# A nanobody against the helical surface of a Pseudomonas DUF2591 protein

A lone tryptophan, set in a helix beside alanine, threonine and isoleucine, marked the binding site on this DUF2591 domain-containing protein from Pseudomonas. Nearby, a tyrosine and several lysines offered aromatic surface and positive charge.

Target sequence: MSHLVSVRTEDLAGPALVWAIETIEGAAPPSAGQLQLAFCAAPADDAQCERLITKYSVWVEPGHRADWVADTKRDPFQRVHGETRAIAVCRAVLAKAIGKTCSVPAELV

Starting nanobody (VHH) sequence: QLQLVESGGGLVQAGGSMRLSCAASRNIRINIMGWHRQAPGKQRELVAKIINEFIFYADSVKGRFTISRDNTKNTVYLQMNSLKVEDTAVYYCAALDPKEFQWYWGQGTQVTVSS

Structure prediction before any mutation:
Amino acid sequence: MSHLVSVRTEDLAGPALVWAIETIEGAAPPSAGQLQLAFCAAPADDAQCERLITKYSVWVEPGHRADWVADTKRDPFQRVHGETRAIAVCRAVLAKAIGKTCSVPAELV
Amino acid sequence: QLQLVESGGGLVQAGGSMRLSCAASRNIRINIMGWHRQAPGKQRELVAKIINEFIFYADSVKGRFTISRDNTKNTVYLQMNSLKVEDTAVYYCAALDPKEFQWYWGQGTQVTVSS
């Protein structure tokens, strides 16, 4: 039986980030085992990322540390960072939709 | 366990209106709620969803249906106007429990639109 752990939404990464975004956007989240076996896919492909940007009015731009920054409707209090554009976008969407923390299966952290 | 109680379904003539309600059983803030429907022989499909201040509609219902919520009661509504026979379906309420991060579904309410 999977145990849930609380993670800051701005810190979601890898399989946990994929699981979280698919929970709110998909029909069902992938299983934790599938995510651990699948090689590190981005949390969203380009088409999915553009859909999220439009759907949630995401503002995303390159950061000054070769990373990316994003927020919804240019709200600096919701600003998040990501190593890739997709990571930043997904984190911004999750921060807006569910708030500062997310419960994820422990095996994905 | 989050429980969702739907009400408001029934029989209505084409061109008519109907309002569905869905109340959540727990006194917790729920940011993500919505309505899906399943017509006979078809897959369940999204009708409308509220995610915080964002509202999304299926193309087939835009301009005719309105989703709204009562922030004081954890209740979501679906106002259905200009109903068509093709809107006949079982309508399901859905909500994401923020603590468990898990979707919960109502039992569904039948909406039948007769010509």

Residues are numbered sequentially along each chain, without an antibody numbering scheme. All structures and outcomes were computed, so statements about binding describe the quality of a predicted interface and rest on no experiment.

In the starting design, Phe101 of the binder's CDR3 lay against that tryptophan, Trp19, and its largely nonpolar neighbours. CDR2 met target Lys55, Tyr56, Lys96 and Ala97. Each step mutated the best design so far, called the baseline, and was compared with it.

## Step 1: E53D

The CDR2 mutation E53D gave higher predicted affinity. Glu53 had formed a salt bridge with target Lys96, and Asp53 kept it, while binder Ile32 gained contact with target Ile24. Aspartate is shorter by a methylene group and may have held the same charge pair with less flexibility to give up. Asp53 was carried forward.

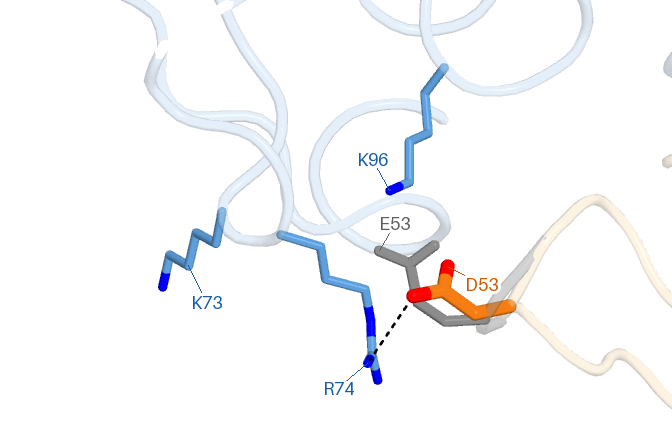
E53D beside target Lys73, Arg74 and Lys96, with the old side chain in gray, the new one in orange and target residues in blue. Here and below, any dashes link polar atoms that lie close in one sampled model; the text follows the consensus of the predictions, so the two can differ.

## Step 2: N52Y

With N52Y, also in CDR2, predicted binding was far weaker. Asn52 had made a hydrogen bond to the backbone of target Lys96, whereas the tyrosine variant could not be placed reliably on the target. A large ring may not have fitted so close to the target's main chain. The baseline kept Asn52.

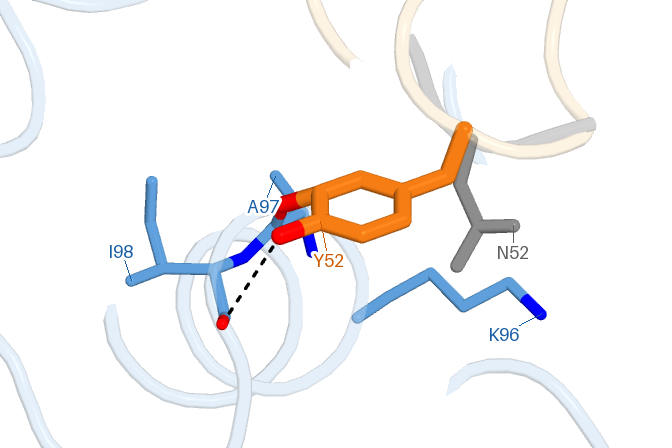
N52Y with target Lys96, Ala97 and Ile98.

## Step 3: N52S and K99E

Combining N52S in CDR2 with K99E in CDR3 produced a better predicted binder. Ser52 gave up the hydrogen bond of asparagine and only grazed target Lys96 and Ala97. Position 99 still bonded to target Ser103 through its own backbone, an interaction that needs no particular side-chain charge. In the binder's framework, Trp105 gained contact with target Ala27.

A smaller residue at 52 may have eased crowding, or a negative charge at 99 may have suited a site bearing several lysines. The effects could not be separated, and both mutations entered the baseline.

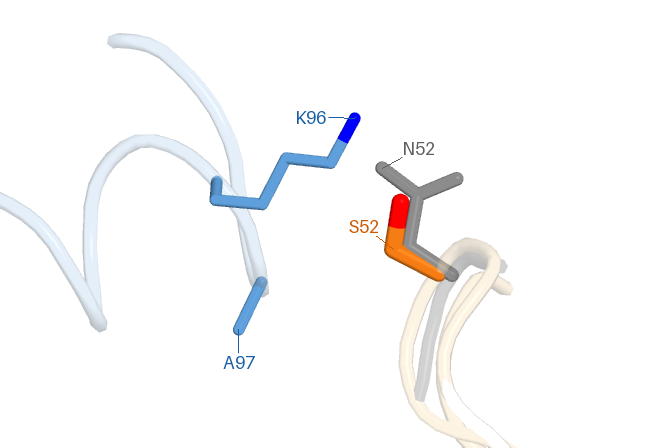
N52S with target Lys96 and Ala97.

## Step 4: F56Y and E99R

F56Y in CDR2, together with E99R in CDR3, left predicted affinity much lower. In the baseline, Phe56 rested against target Lys55 and Tyr56, and the backbone of Glu99 bonded to target Ser103. The variant had no dependable binding geometry, so its contacts could not show whether the added hydroxyl or the reversed charge was responsible. Neither mutation was kept.

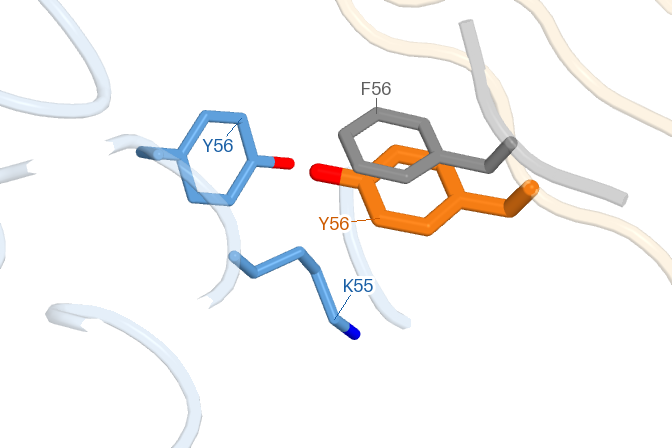
F56Y with target Lys55 and Tyr56.

## Step 5: F56Y and E99T

Pairing F56Y with E99T also made a far poorer predicted binder. Again, no reliable arrangement replaced the contacts with target Lys55, Tyr56 and Ser103. Suspicion fell on the shared tyrosine, whose hydroxyl would be costly to bury without a partner. However, both pairs also removed binder Glu99, and F56Y was never tried alone. The baseline stood.

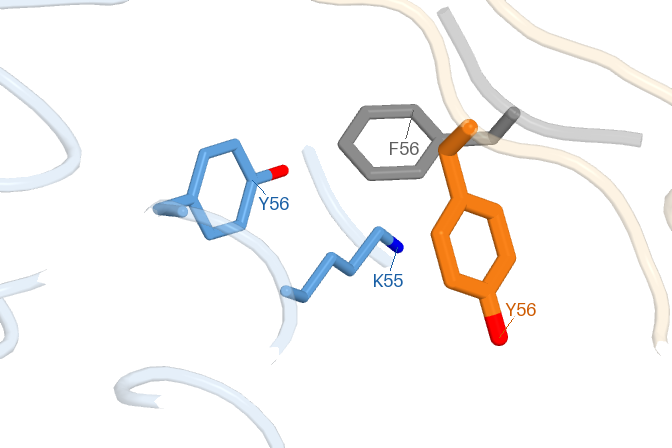
The F56Y mutation beside target Lys55 and Tyr56.

## Step 6: I51V

After I51V in CDR2, predicted binding was stronger. Valine touched the same target residues as isoleucine, Tyr56 and Ala97, so the contacts alone did not explain the gain. Both side chains are nonpolar and branched at the beta carbon, and the smaller may simply have fitted more comfortably. Val51 joined the baseline.

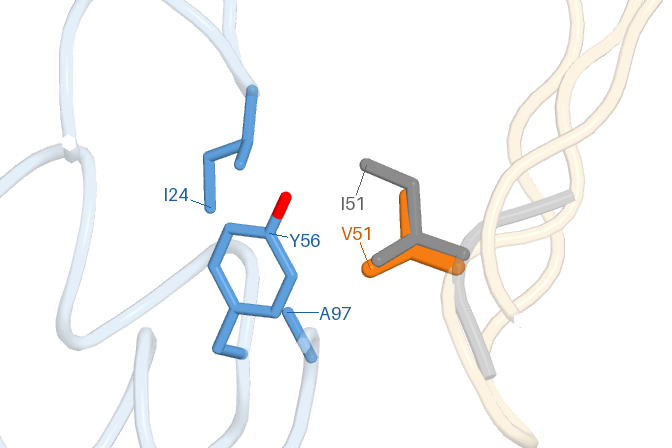
I51V with target Ile24, Tyr56 and Ala97.

## Step 7: D53R

Reversing a CDR2 charge with D53R led to much lower predicted affinity. The salt bridge to target Lys96 disappeared, and Arg53 found no lasting partner. Binder Ser52, which by now rested against Lys96, lost that contact too. Repulsion between arginine and the lysine probably compounded the loss of the ion pair. Asp53 was retained.

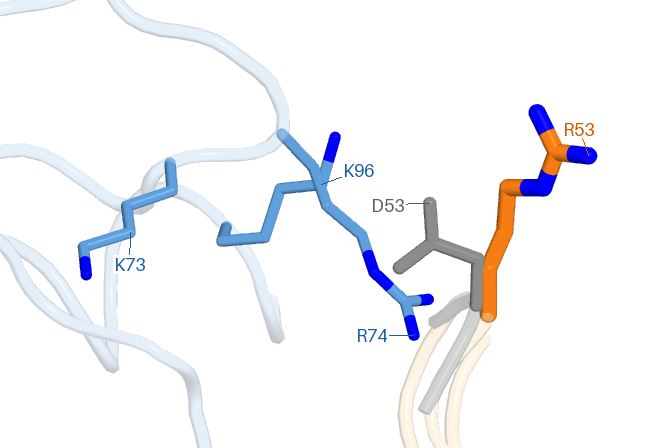
D53R with target Lys73, Arg74 and Lys96.

## Step 8: S52W

The S52W variant in CDR2 was a far poorer predicted binder. Tryptophan touched target Lys96, as serine had. Elsewhere, binder His36 gained a hydrogen bond to the backbone of target Ala27, and binder Trp105 reached target Pro29. These changes suggested that the bulky indole had shifted the nanobody into a less favorable position, despite the added contacts. Ser52 stayed.

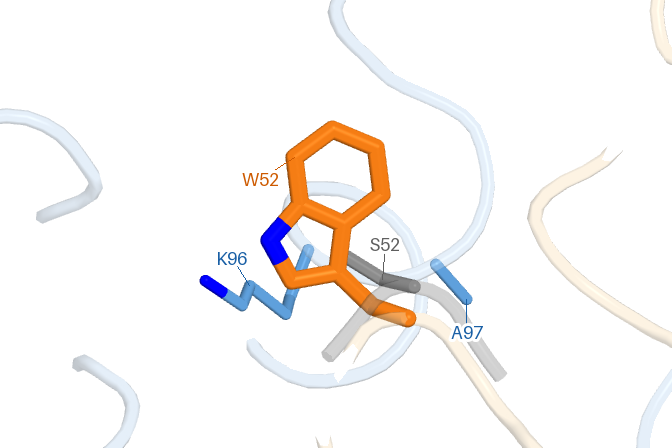
S52W with target Lys96 and Ala97.

## Step 9: I32W

In CDR1, I32W made predicted binding much weaker. Ile32 had formed an aliphatic contact with target Ile24, but the tryptophan variant yielded no trustworthy model of the complex. Since both side chains are hydrophobic, the size and rigid shape of the indole were the likelier difficulty. The mutation was discarded.

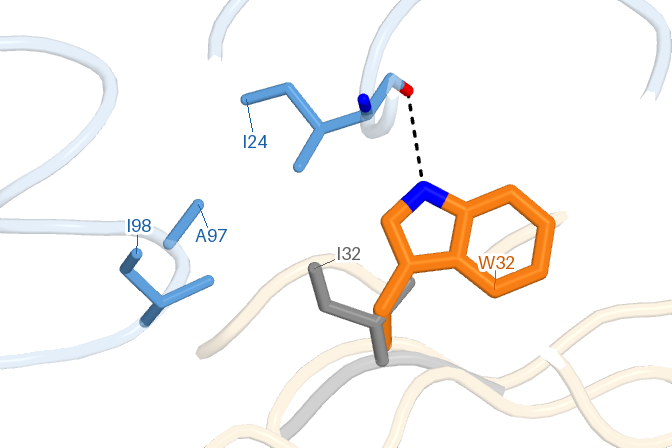
I32W with target Ile24, Ala97 and Ile98.

## Step 10: K49G

Removing a CDR2 side chain through K49G gave lower predicted affinity. Lys49 had made a hydrogen bond to the backbone of target Ile24, and glycine made no persistent contact. Lysine's long arm can carry a donor out to a backbone carbonyl, and losing that reach was a plausible cause, perhaps along with glycine's flexibility. Lys49 remained.

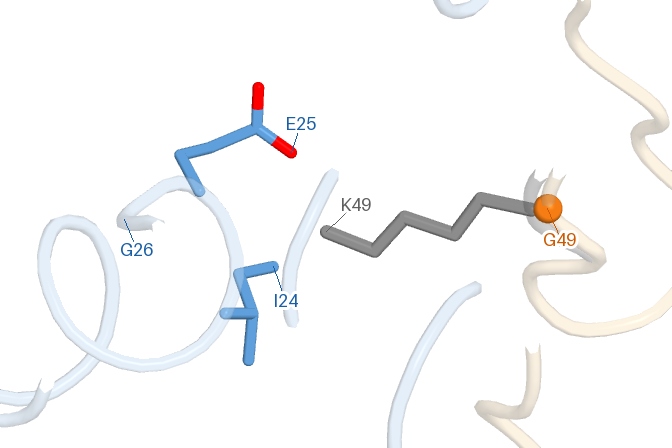
K49G with target Ile24, Glu25 and Gly26.

## Step 11: V51I and D53E

V51I and D53E restored the starting residues at these CDR2 positions, and predicted binding was weaker. Ile51 still met target Tyr56 and Ala97, and Glu53 still paired with target Lys96. The result agreed with steps 1 and 6, where each shorter side chain had been favored separately without changing partners. The baseline kept Val51 and Asp53.

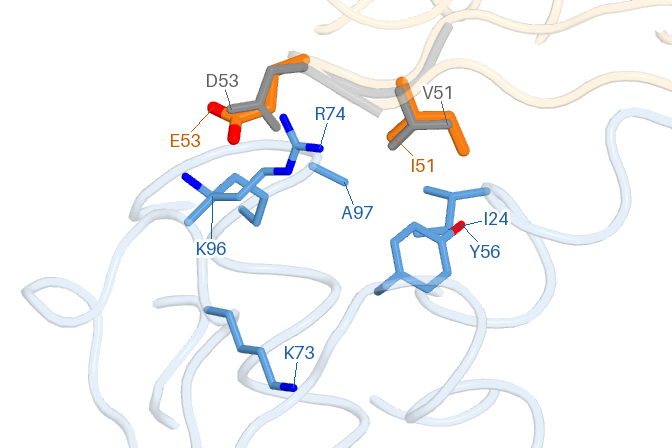
V51I and D53E with target Ile24, Tyr56, Lys73, Arg74, Lys96 and Ala97.

## Step 12: L96F

The binder's CDR3 mutation L96F yielded a poorer predicted binder. Leu96 had only brushed target Thr23 and Ile24, whereas phenylalanine pressed against both and against Ile98. Target Ile24 also gained contact with binder Trp103 but lost it with Phe101. The new ring may therefore have made its contacts by disturbing an already well seated neighbour. It was not adopted.

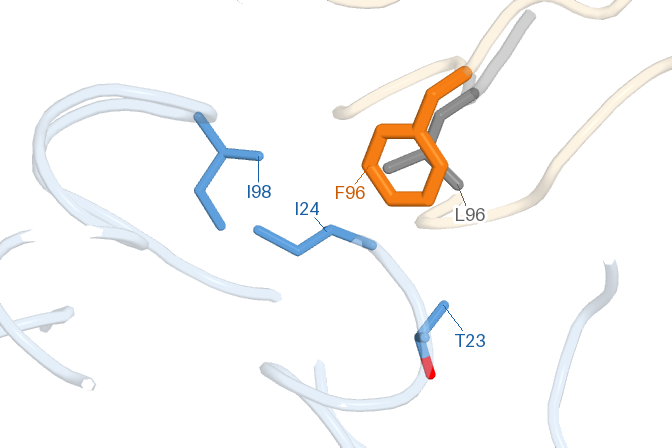
L96F with target Thr23, Ile24 and Ile98.

## Step 13: F56L

With F56L in CDR2, predicted affinity was lower. Leucine preserved the contacts with target Lys55 and Tyr56, but the surrounding interface changed. The backbone of binder Asp53 bonded to target Arg74, binder Phe54 moved from target Lys73 to Arg74, and binder Trp103 reached target Ile24. Binder Glu99 and Phe101 both lost hold of target Ser103. The flat ring of Phe56 may have helped set the position of both loops, and it stayed in the baseline.

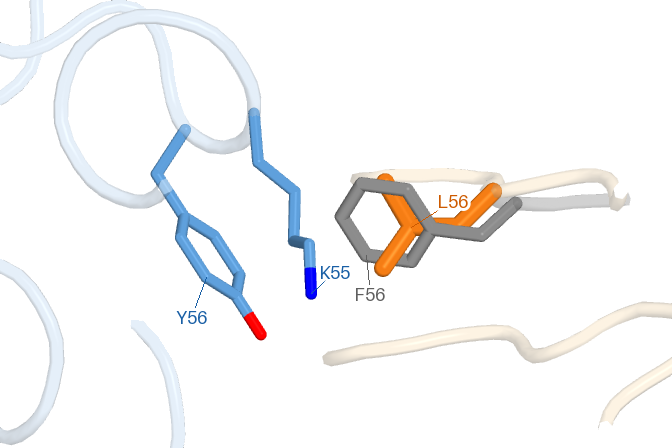
F56L with target Lys55 and Tyr56.

## Step 14: F54G and F101M

F54G in CDR2 and F101M in CDR3 together made predicted binding far weaker. Phe54 had lain against target Tyr56, Lys73 and Lys96, and glycine maintained none of these contacts. Met101 retained target Trp19, Ala20, Thr23, Ile98, Cys102 and Ser103 but lost Ile24. The change in contacts was more drastic at 54, although the paired mutations left each one's share uncertain. Both were dropped.

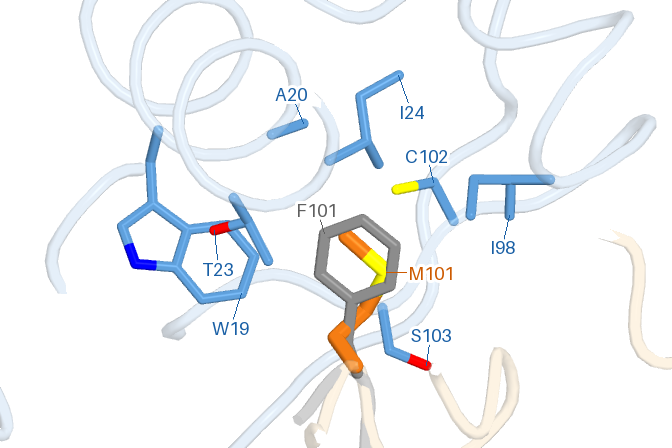
F101M with target Trp19, Ala20, Thr23, Ile24, Ile98, Cys102 and Ser103.

## Step 15: F54I

The single CDR2 mutation F54I resulted in lower predicted affinity. Isoleucine kept target Tyr56 and Lys96 but exchanged Lys73 for Arg74, which also formed a hydrogen bond with the backbone of binder Asp53. A branched aliphatic group probably matched the tyrosine ring and the lysines' hydrocarbon stems less well than an aromatic face did. Phe54 was retained.

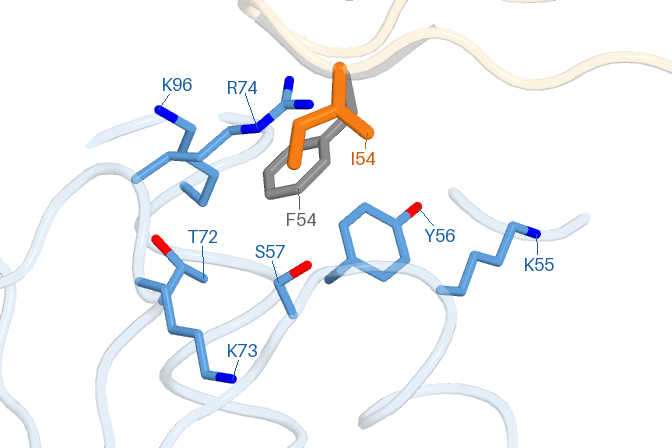
F54I among target residues including Tyr56, Lys73, Arg74 and Lys96.

## Step 16: S52Y

Introducing S52Y into CDR2 produced a much poorer predicted binder. Tyrosine touched target Ala97 as well as Lys96, but Asn31 of the binder's CDR1 lost its hydrogen bond to the Ala97 backbone. Taken with steps 2 and 8, this suggested that position 52 had too little room for a large ring. The baseline was unchanged.

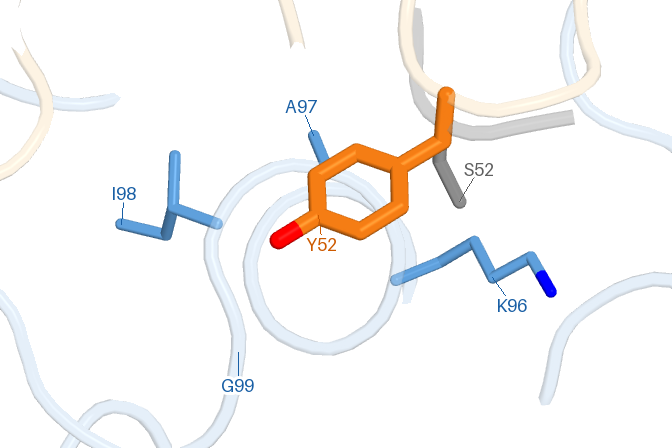
S52Y with target Lys96, Ala97, Ile98 and Gly99.

## Step 17: F101L

When CDR3 carried F101L, predicted binding was weaker. Leucine still met target Trp19, Ala20, Thr23 and Ile98 but no longer reached Ile24, Cys102 or Ser103. Binder Asp53 gained a salt bridge and a backbone hydrogen bond with target Arg74, and binder Phe54 shifted from target Lys73 to Arg74. These additions apparently did not make up for the thinner coverage of the nonpolar patch, and Phe101 stayed.

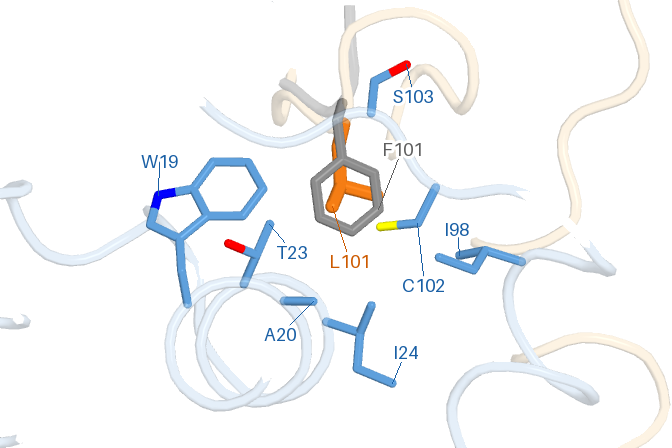
F101L with target Trp19, Ala20, Thr23, Ile24, Ile98, Cys102 and Ser103.

## Step 18: F54M

F54M in CDR2 left predicted affinity lower. Methionine kept target Tyr56 and Lys96 but lost Lys73, and binder Ser52 parted from target Lys96. As with isoleucine, hydrophobicity alone seemed an incomplete substitute for the breadth and rigidity of the ring. The mutation was not carried forward.

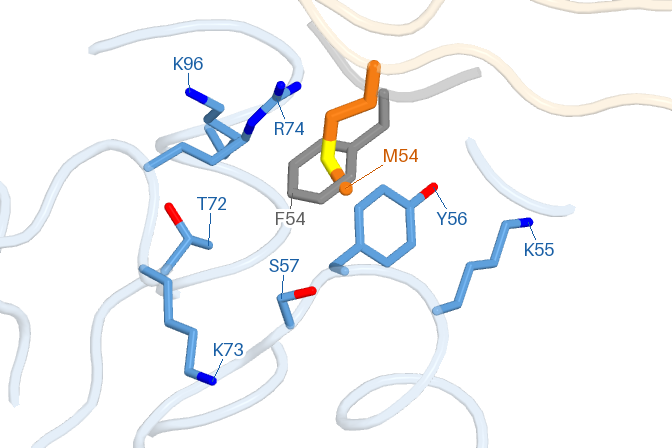
F54M among target residues including Tyr56, Lys73 and Lys96.

## The final design

The best design overall was the baseline reached in step 6, carrying I51V, N52S, E53D and K99E. Its predicted binding was far stronger than that of the starting nanobody, and its interface was modelled with confidence.

Final sequence: QLQLVESGGGLVQAGGSMRLSCAASRNIRINIMGWHRQAPGKQRELVAKIVSDFIFYADSVKGRFTISRDNTKNTVYLQMNSLKVEDTAVYYCAALDPEEFQWYWGQGTQVTVSS

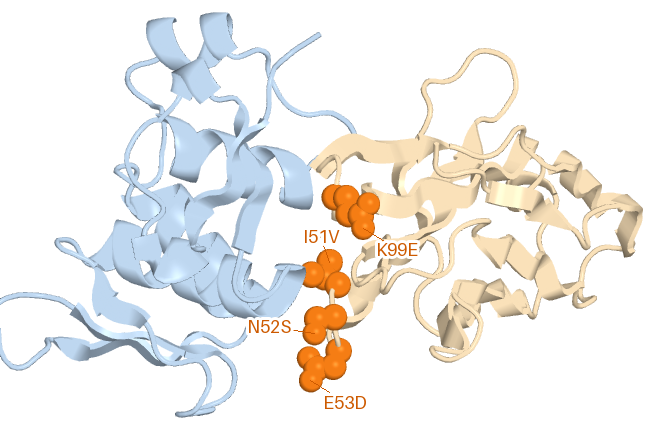
The whole final complex, with the target in pale blue, the binder in pale orange and the side chains that differ from the start as orange spheres.

## What the target wanted from a binder

The predictions favored an interface carried by phenylalanines in CDR2 and CDR3. Binder Phe101 covered the patch around target Trp19, Ile24 and Ile98, Phe54 lay against target Tyr56, Lys73 and Lys96, and Phe56 met target Lys55 and Tyr56. Every nonaromatic replacement tried alone at these positions lowered predicted affinity.

Near target Lys96 and Ala97, the models preferred compact binder side chains: valine at 51, a small residue such as serine at 52, and an acid at 53, with aspartate ahead of glutamate. Target Ile24 was well served by the aliphatic side chain of binder Ile32 and the long hydrogen-bond donor of Lys49. Binder Asn31 and Trp103 bonded to the target's backbone but were never varied. Binder Glu99 bonded through its own backbone, and was favored only jointly with Ser52.

The predictions argued most strongly against large rings at binder positions 32 and 52 and a positive charge at 53. Tyrosine at 56 and glycine at 54 were also suspect, though each appeared only alongside another mutation. Phenylalanine at 96 and glycine at 49 carried smaller penalties. Overall, the models favored keeping the existing rings seated and trimming their CDR2 neighbours, and they disfavored added bulk even where it made new contacts.